# A nanobody against the beta sheet of elongation factor 1-beta

A lysine stands among glutamates on the beta sheet of the target, elongation factor 1-beta from Aeropyrum pernix. Its side chain offers two kinds of chemistry, a long hydrocarbon stem and a positively charged tip.

Target sequence: MARVAVVVKVYPDDVSIDPKTLAERIKSKLPSGYEVLAEGEEPIAFGLKALKLVIAMNEDTEGGTEEVEQLLKNIEGVQEVEVENVSRMQ

Starting nanobody sequence: EVQLVESGGGVVQPGGSLRLSCAASGFTSSDPNMAWYRQAAGIERELIASIIDGDFPLYVDSVKGRFTISRDNSENTMYLQMNSLRAEDTGLYYCARSEDSDFEYLYWGQGTLVTVSS

A model of the two together, with the target as the first chain:
């Protein structure tokens, strides 16, 4: 099954929330068919860091990235989610 | 001819450090994603780190805090600084490069062997 890599930026709703904690919540709640391949942190402003993830999903997922965006937005501590890139995986 | 060549592998004690290099030649694209993969005996290659968007590093959990990926565009070389090495880090380390800014890695080196042993 062909997969795509989705680069997402996840903004926490409070500077006190550790991006590692958000990443663990996300990994625990993503349904099968989605896999977190890698993660990083990006400073955005005073003390606030965004979590950047590469998430693999099936290329033929209905609605594209809409489902994963909504799943991420519903996770505790997530204020906003941006999809930065969608590309085919090898 | 395009080519990726890894170097810097070797034998090191647990807790030690190694720096891997991946020299690229013959490529005309100026904005690839690049990555390091590791293959232990009997298992599939696994992603360990990548550089995207020119210079943004990403890591898998097992190496975060111990490995640092970087790139020197003036020398067309990517590096992996590996610190606090463990026995489970033993394996063949490959660099990989995309054609464009995507995660379709079309070009691979031959690998450099890292052995962590007492």
């Amino acid at each position: 099954m062909a997969r795509v890599a989705v680069v997402v930026k996840v903004y926490p709703d409070d500077v006190s929330i550790d991006p590692k904690t958000l990443a663990e919540r996300i990994k625990s709640k993503l349904p099968s068919g989605y896999e977190v391949l890698a993660e990083g942190e990006e400073p955005i402003a005073f003390g606030l860091k965004a979590l950047k993830l590469v998430i693999a999903m099936n290329e033929d997922t209905e609605g594209g990235t809409e489902e994963v965006e909504q799943l991420l937005k519903n996770i505790e501590g997530v204020q906003e989610v941006e999809v930065e890139n969608v590309s085919r995986m090898q | 001819e395009v080519q990726l060549v890894e170097s810097g592998g070797g034998v090191v004690q647990p807790g030690g450090s190694l720096r891997l290099s991946c020299a690229a030649s013959g490529f005309t694209s100026s904005d690839p994603n690049m990555a390091w993969y590791r293959q232990a005996a009997g298992i599939e290659r696994e992603l360990i780190a990548s550089i995207i968007d020119g210079d943004f590093p990403l890591y898998v959990d097992s190496v975060k805090g111990r490995f640092t990926i970087s790139r020197d565009n003036s020398e067309n070389t990517m590096y992996l600084q590996m610190n606090s090495l463990r026995a489970e880090d033993t394996g063949l380390y490959y660099c990989a490069r995309s054609e464009d800014s995507d995660f379709e890695y079309l070009y691979w080196g031959q690998g450099t062997l890292v052995t962590v042993s007492s």

That lysine is the target's Lys52. Residues are numbered sequentially along each chain, without an antibody numbering scheme. All structures and binding effects described here were predicted by a model, and none is an experimental finding. Each trial changed the best design so far, called the reference, and was compared with it.

## The CDR2 and CDR3 loops

Carrying leucine 58 to arginine, tyrosine 59 to asparagine and serine 101 to glutamine, the binder was predicted to bind worse than the reference. CDR2 traded a hydrophobic side chain and an aromatic one for a charge and an amide, while CDR3 gained a longer polar group. Neither the starting design nor this variant could be placed reliably on the target, so contacts offered no explanation.

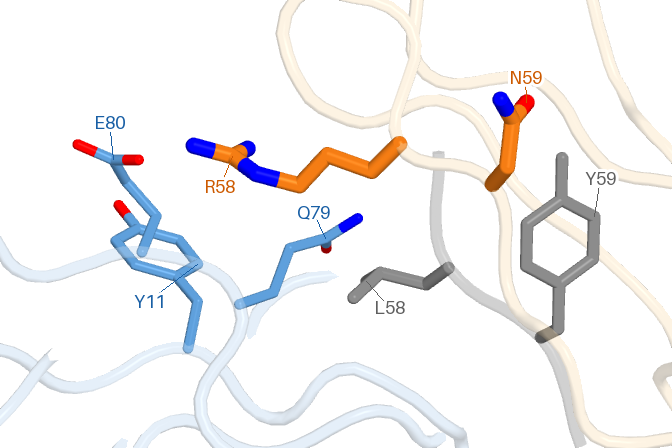
Leucine 58 to arginine and tyrosine 59 to asparagine, with old side chains in gray, new ones in orange, and target Tyr11, Gln79 and Glu80 in blue. Only one of the repeated predictions is pictured each time, with dashes for its possible hydrogen bonds; the discussion ignores those that don't recur across predictions.

Under glutamate 104 to valine and tyrosine 105 to asparagine, predicted binding to the target was worse. CDR3 lost a negative charge and an aromatic ring together. With the binder's position still uncertain, either loss could have been responsible.

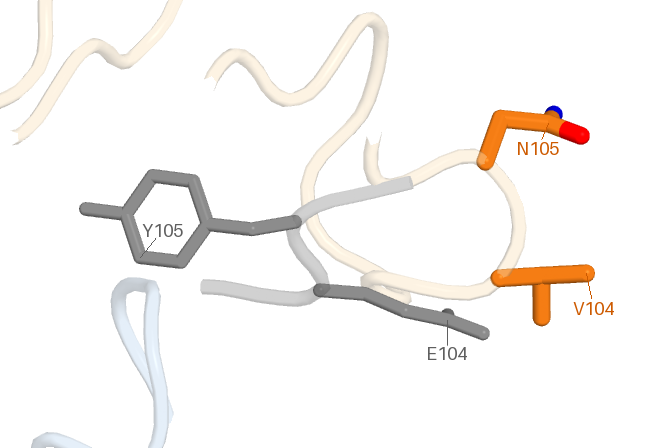
Glutamate 104 to valine and tyrosine 105 to asparagine, with no target residue near enough to draw.

The next trial combined phenylalanine 56 to leucine, leucine 58 to asparagine and tyrosine 59 to isoleucine. In the model, it probably hurt binding. These substitutions removed two aromatic rings from CDR2 and made position 58 polar, but there was no dependable structure in which to trace their effects.

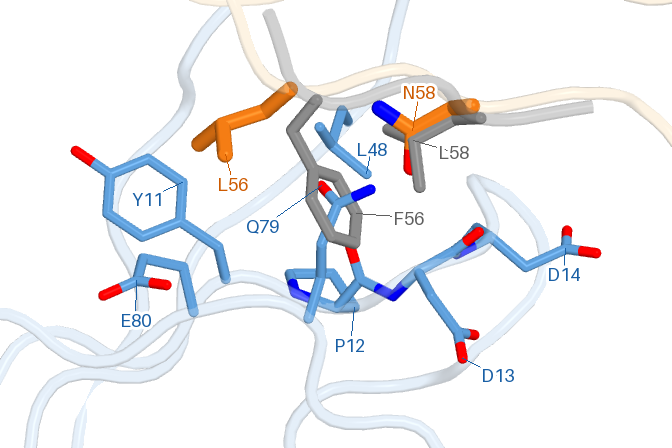
Phenylalanine 56 to leucine and leucine 58 to asparagine, with target residues including Tyr11, Asp13, Leu48 and Gln79.

## The far end of CDR3

Relative to the reference, glutamate 104 to proline with leucine 106 to aspartate weakened the predicted association. Proline restricts the backbone, and aspartate put a charge in place of a hydrophobic group. Either might have disturbed the loop, though neither complex was defined well enough to tell.

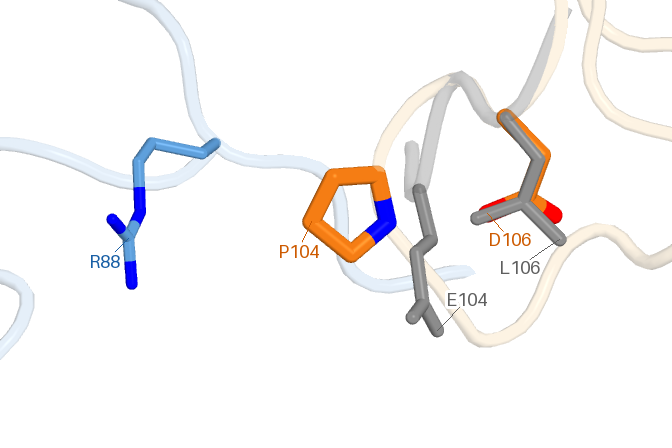
Glutamate 104 to proline and leucine 106 to aspartate, with target Arg88.

Carrying leucine 106 to threonine alone, the binder was expected to bind much like the reference. Its placement remained unresolved, but tolerance of a smaller, more polar residue suggested that the leucine contributed little in this background. The substitution was not kept.

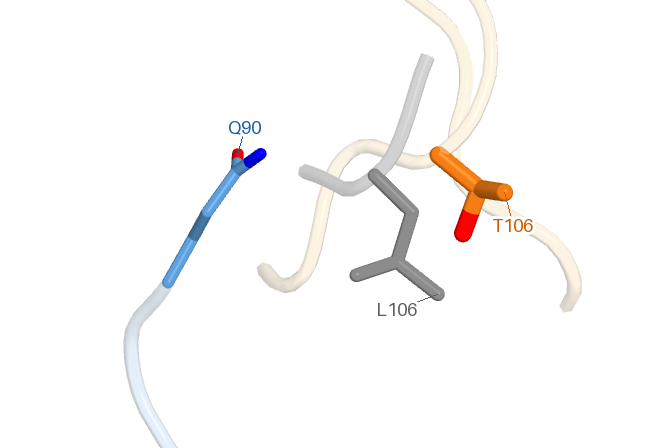
Leucine 106 to threonine, with target Gln90.

Under phenylalanine 103 to leucine, glutamate 104 to isoleucine and leucine 106 to arginine, computed binding was worse. Again there were no trustworthy contacts to read. Every variant lacking the binder's Glu104 had so far fallen behind, hinting that the acid was useful, although it never changed alone. The starting design remained the reference.

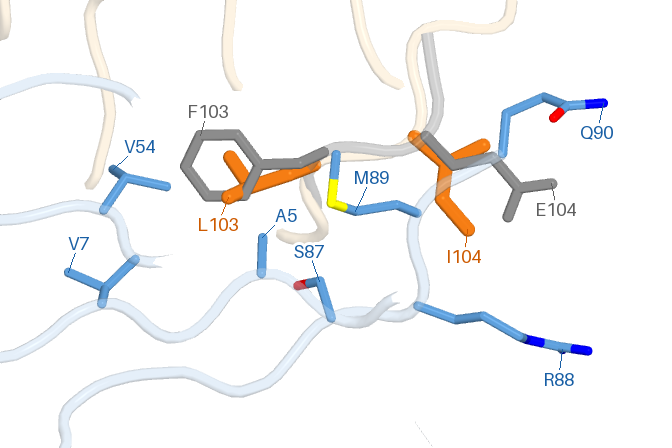
Phenylalanine 103 to leucine and glutamate 104 to isoleucine, with target residues including Val7, Val54, Ser87 and Arg88.

## Binder positions 56 and 57 and the middle of CDR3

Next came phenylalanine 56 to valine, proline 57 to leucine and aspartate 102 to serine. Together they helped predicted binding, and this variant became the reference. The binder now had a well-defined position, with its Val56 resting against target Glu42 and Lys52. Its Leu57 only grazed target Glu39, Gly40 and Glu41, and its Ser102 brushed target Asn85 and Ser87. A compact valine plausibly fitted the hydrocarbon stems of glutamate and lysine better than a bulky ring had, but this trial could not separate the three substitutions.

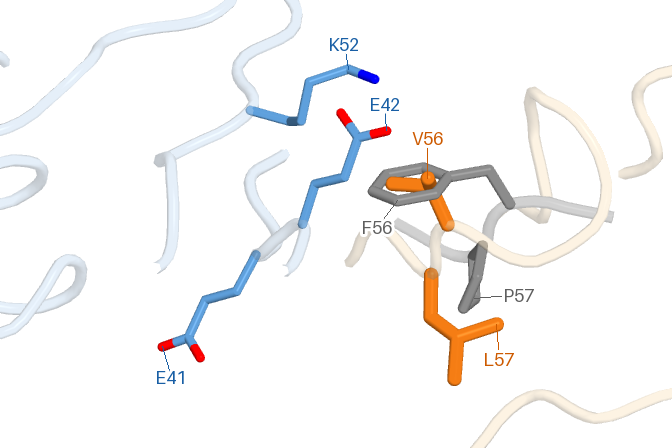
Phenylalanine 56 to valine and proline 57 to leucine, with target Glu41, Glu42 and Lys52.

Relative to that reference, serine 101 to aspartate with phenylalanine 103 to isoleucine greatly strengthened the modelled association. The binder's Phe103 had lain against target Val7 and Val54 and made a backbone hydrogen bond to target Ser87. Ile103 kept these contacts and also reached target Ala5, suggesting that a branched aliphatic side chain suited this patch of small hydrophobic residues.

Where the binder's Ser101 had scarcely met target Asn85, Asp101 formed a backbone hydrogen bond to it. The binder's unchanged Tyr105 also gained a backbone hydrogen bond to target Gln90, as though the whole loop had seated better. Both substitutions were carried forward, their separate contributions unknown.

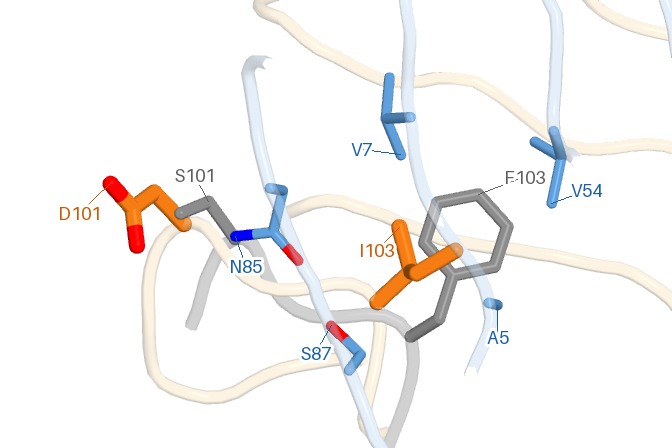
Phenylalanine 103 to isoleucine and serine 101 to aspartate, with target Ala5, Val7, Val54, Asn85 and Ser87.

Carrying valine 56 to glutamine and glutamate 104 to tyrosine, the binder was predicted to bind far worse than the reference. Its Val56 had nestled against target Glu42 and Lys52, while its Glu104 had lightly touched target Ser87, Arg88 and Gln90. The variant no longer had a clear position. A polar amide may have spoiled the packing at 56, or removing the acid near an arginine may have cost an attraction.

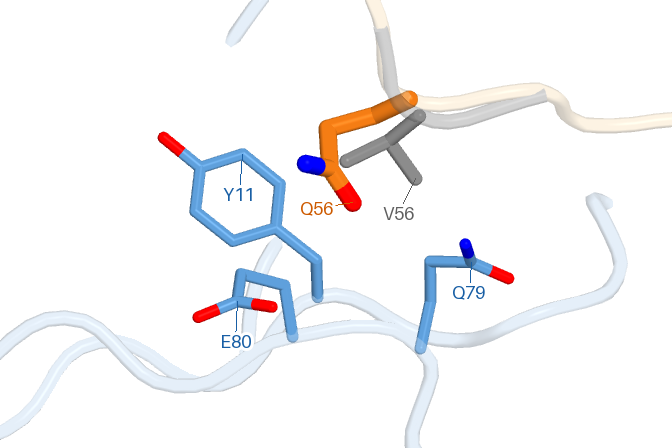
Valine 56 to glutamine, with target Tyr11, Gln79 and Glu80.

## CDR1 and CDR2

Under proline 32 to tyrosine, predicted binding was slightly better, and the substitution joined the reference. Neither residue at this CDR1 position made lasting contact with the target, so contacts did not explain the small gain. An indirect effect on loop shape was one possibility.

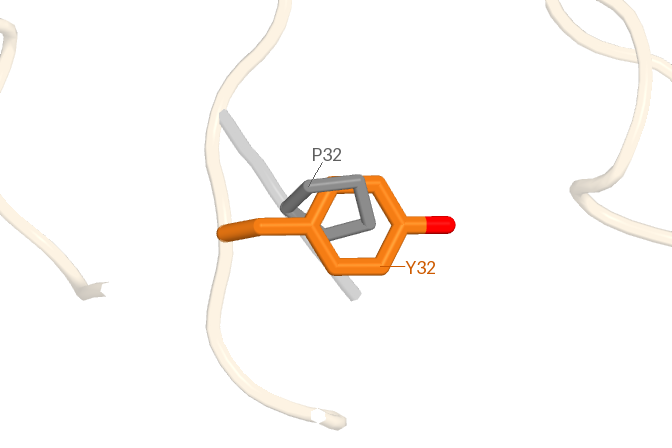
Proline 32 to tyrosine, with no target residue close enough to show.

The following trial paired aspartate 53 to asparagine with leucine 58 to histidine. It badly hurt computed binding and left the binder without a reliable placement. In the reference, Asp53 of CDR2 formed a salt bridge with target Lys52, despite lying near the like charge of target Glu84. The binder's Leu58 packed against target Glu39, Gly40 and Lys52. Asparagine has no charge to offer and histidine is more polar than leucine, so both the ionic and the hydrophobic hold on the lysine may have suffered.

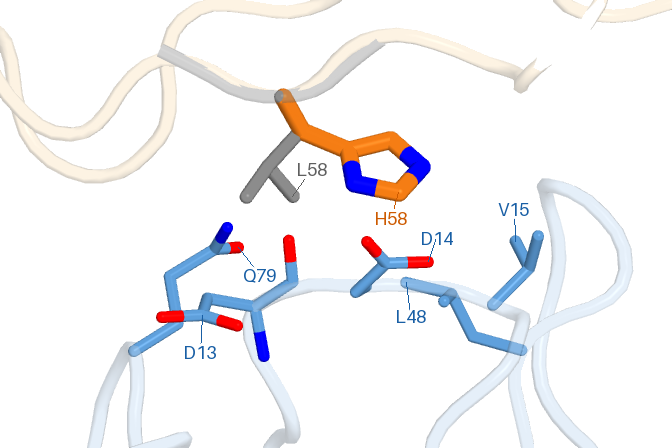
Leucine 58 to histidine, with target Asp13, Asp14, Val15, Leu48 and Gln79.

## Around binder positions 57 and 103

Relative to the reference, leucine 57 to proline with isoleucine 103 to valine left the predicted association about the same, and neither was kept. The binder's Pro57 skimmed the same target residues as Leu57. Its shorter Val103 retained target Val7 and the hydrogen bond to Ser87, but lost Ala5 and Val54.

Elsewhere, the binder's Ile52 replaced its Val56 against target Lys52, and its Leu58 exchanged target Gly40 for Ala38 and Leu53. Its Tyr105 lost the hydrogen bond to target Gln90. These gains and losses may have roughly cancelled.

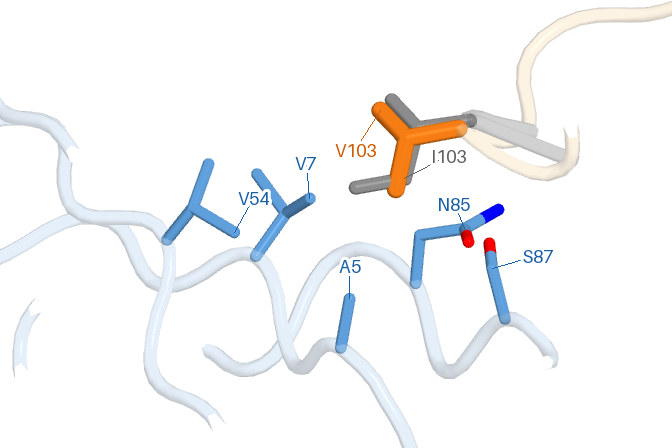
Isoleucine 103 to valine, with target Ala5, Val7, Val54, Asn85 and Ser87.

Carrying leucine 57 to proline, serine 102 to aspartate and glutamate 104 to proline, the binder was expected to bind far worse, and no dependable complex emerged. Its Leu57 and Ser102 had made only glancing contacts, whereas its Glu104 formed a salt bridge with target Arg88 in the current reference. Losing that bridge while constraining CDR3 with proline was a likely cause, though not an isolated one.

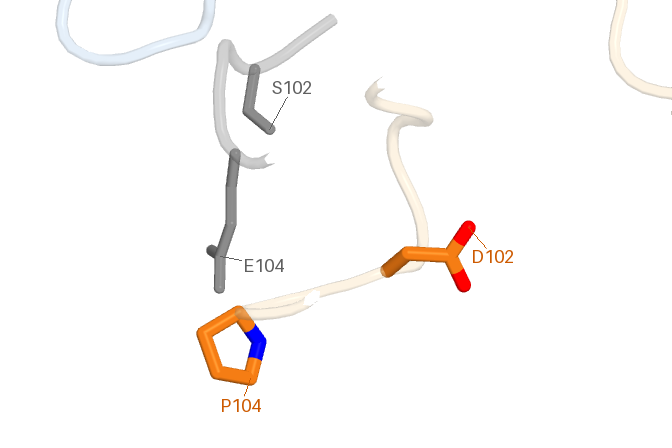
Glutamate 104 to proline and serine 102 to aspartate, with no target residue within drawing range.

Under serine 102 to aspartate alone, modelled binding was essentially unaffected, and the reference stayed. Aspartate brushed target Asn85 and Ser87 as serine had, although the binder's Ile103 lost contact with target Ala5. This tolerance, together with the earlier tolerance of Pro57, pointed to Pro104 as the main liability in the preceding trial.

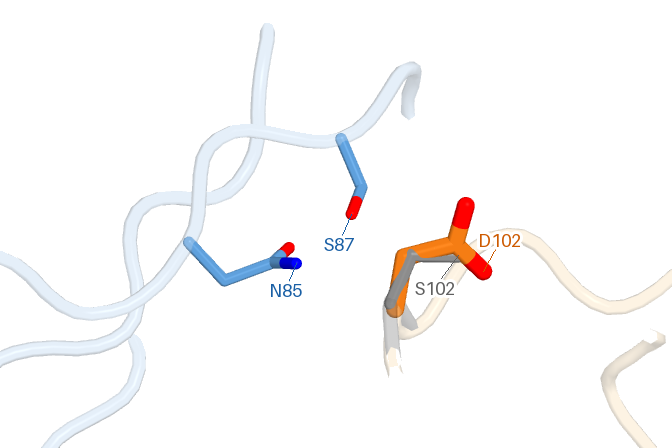
Serine 102 to aspartate, with target Asn85 and Ser87.

Another trial brought together valine 56 to leucine, leucine 57 to alanine and isoleucine 103 to glycine. It severely hurt predicted binding, and the binder sat differently on the target. Its residue 56 left target Glu42 and Lys52 for Tyr11, and its Ala57 just reached target Gln79. Its Gly103 held no stable contact where isoleucine had covered target Ala5, Val7 and Val54. Removing that hydrophobic anchor could explain the shift, but the CDR2 substitutions may also have contributed.

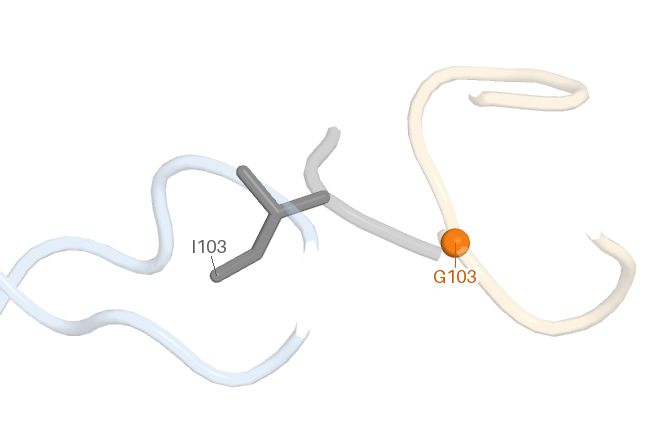
Isoleucine 103 to glycine, with no target residue near enough to appear.

## The whole interface

The best design in the series was the reference established by proline 32 to tyrosine, which also carried Val56, Leu57, Asp101, Ser102 and Ile103. It was predicted to bind far better than the start, through a confidently modelled interface.

Final sequence: EVQLVESGGGVVQPGGSLRLSCAASGFTSSDYNMAWYRQAAGIERELIASIIDGDVLLYVDSVKGRFTISRDNSENTMYLQMNSLRAEDTGLYYCARSEDDSIEYLYWGQGTLVTVSS

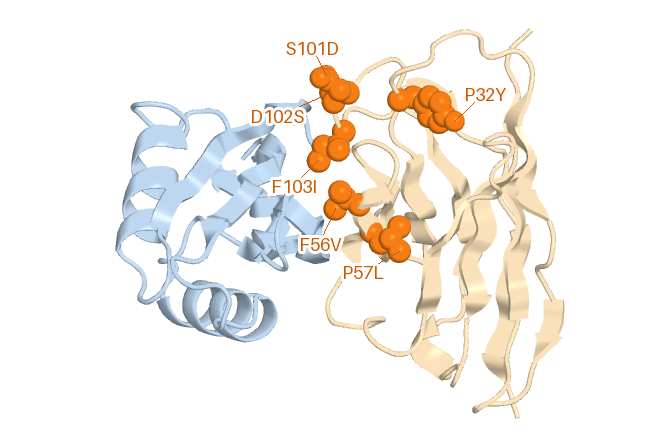
The final complex, with the target in pale blue, the binder in pale orange and the side chains that differ from the start as orange spheres.

Around the target's Lys52, the predictions favored an acid at binder position 53 to meet the charged tip, with a compact valine at 56 and a leucine at 58 packed alongside. Nearby, target Glu39 shared a backbone-to-backbone hydrogen bond with the binder's Tyr59 and a salt bridge with its framework Lys64. The binder's Asp61 paired with target Lys27, though it also lay close to target Glu39.

In CDR3, they favored a branched hydrophobic residue at 103, isoleucine or possibly valine, over the patch around target Val7, and a glutamate at 104 facing target Arg88. The binder's aromatic Tyr37, Tyr105 and Trp108 gathered around target Gln90. Binder positions 57 and 102 appeared more permissive. The changes to avoid, all judged from combined substitutions, were removing the acids at 53 or 104, putting polar residues at 56 or 58, and introducing glycine at 103 or proline at 104.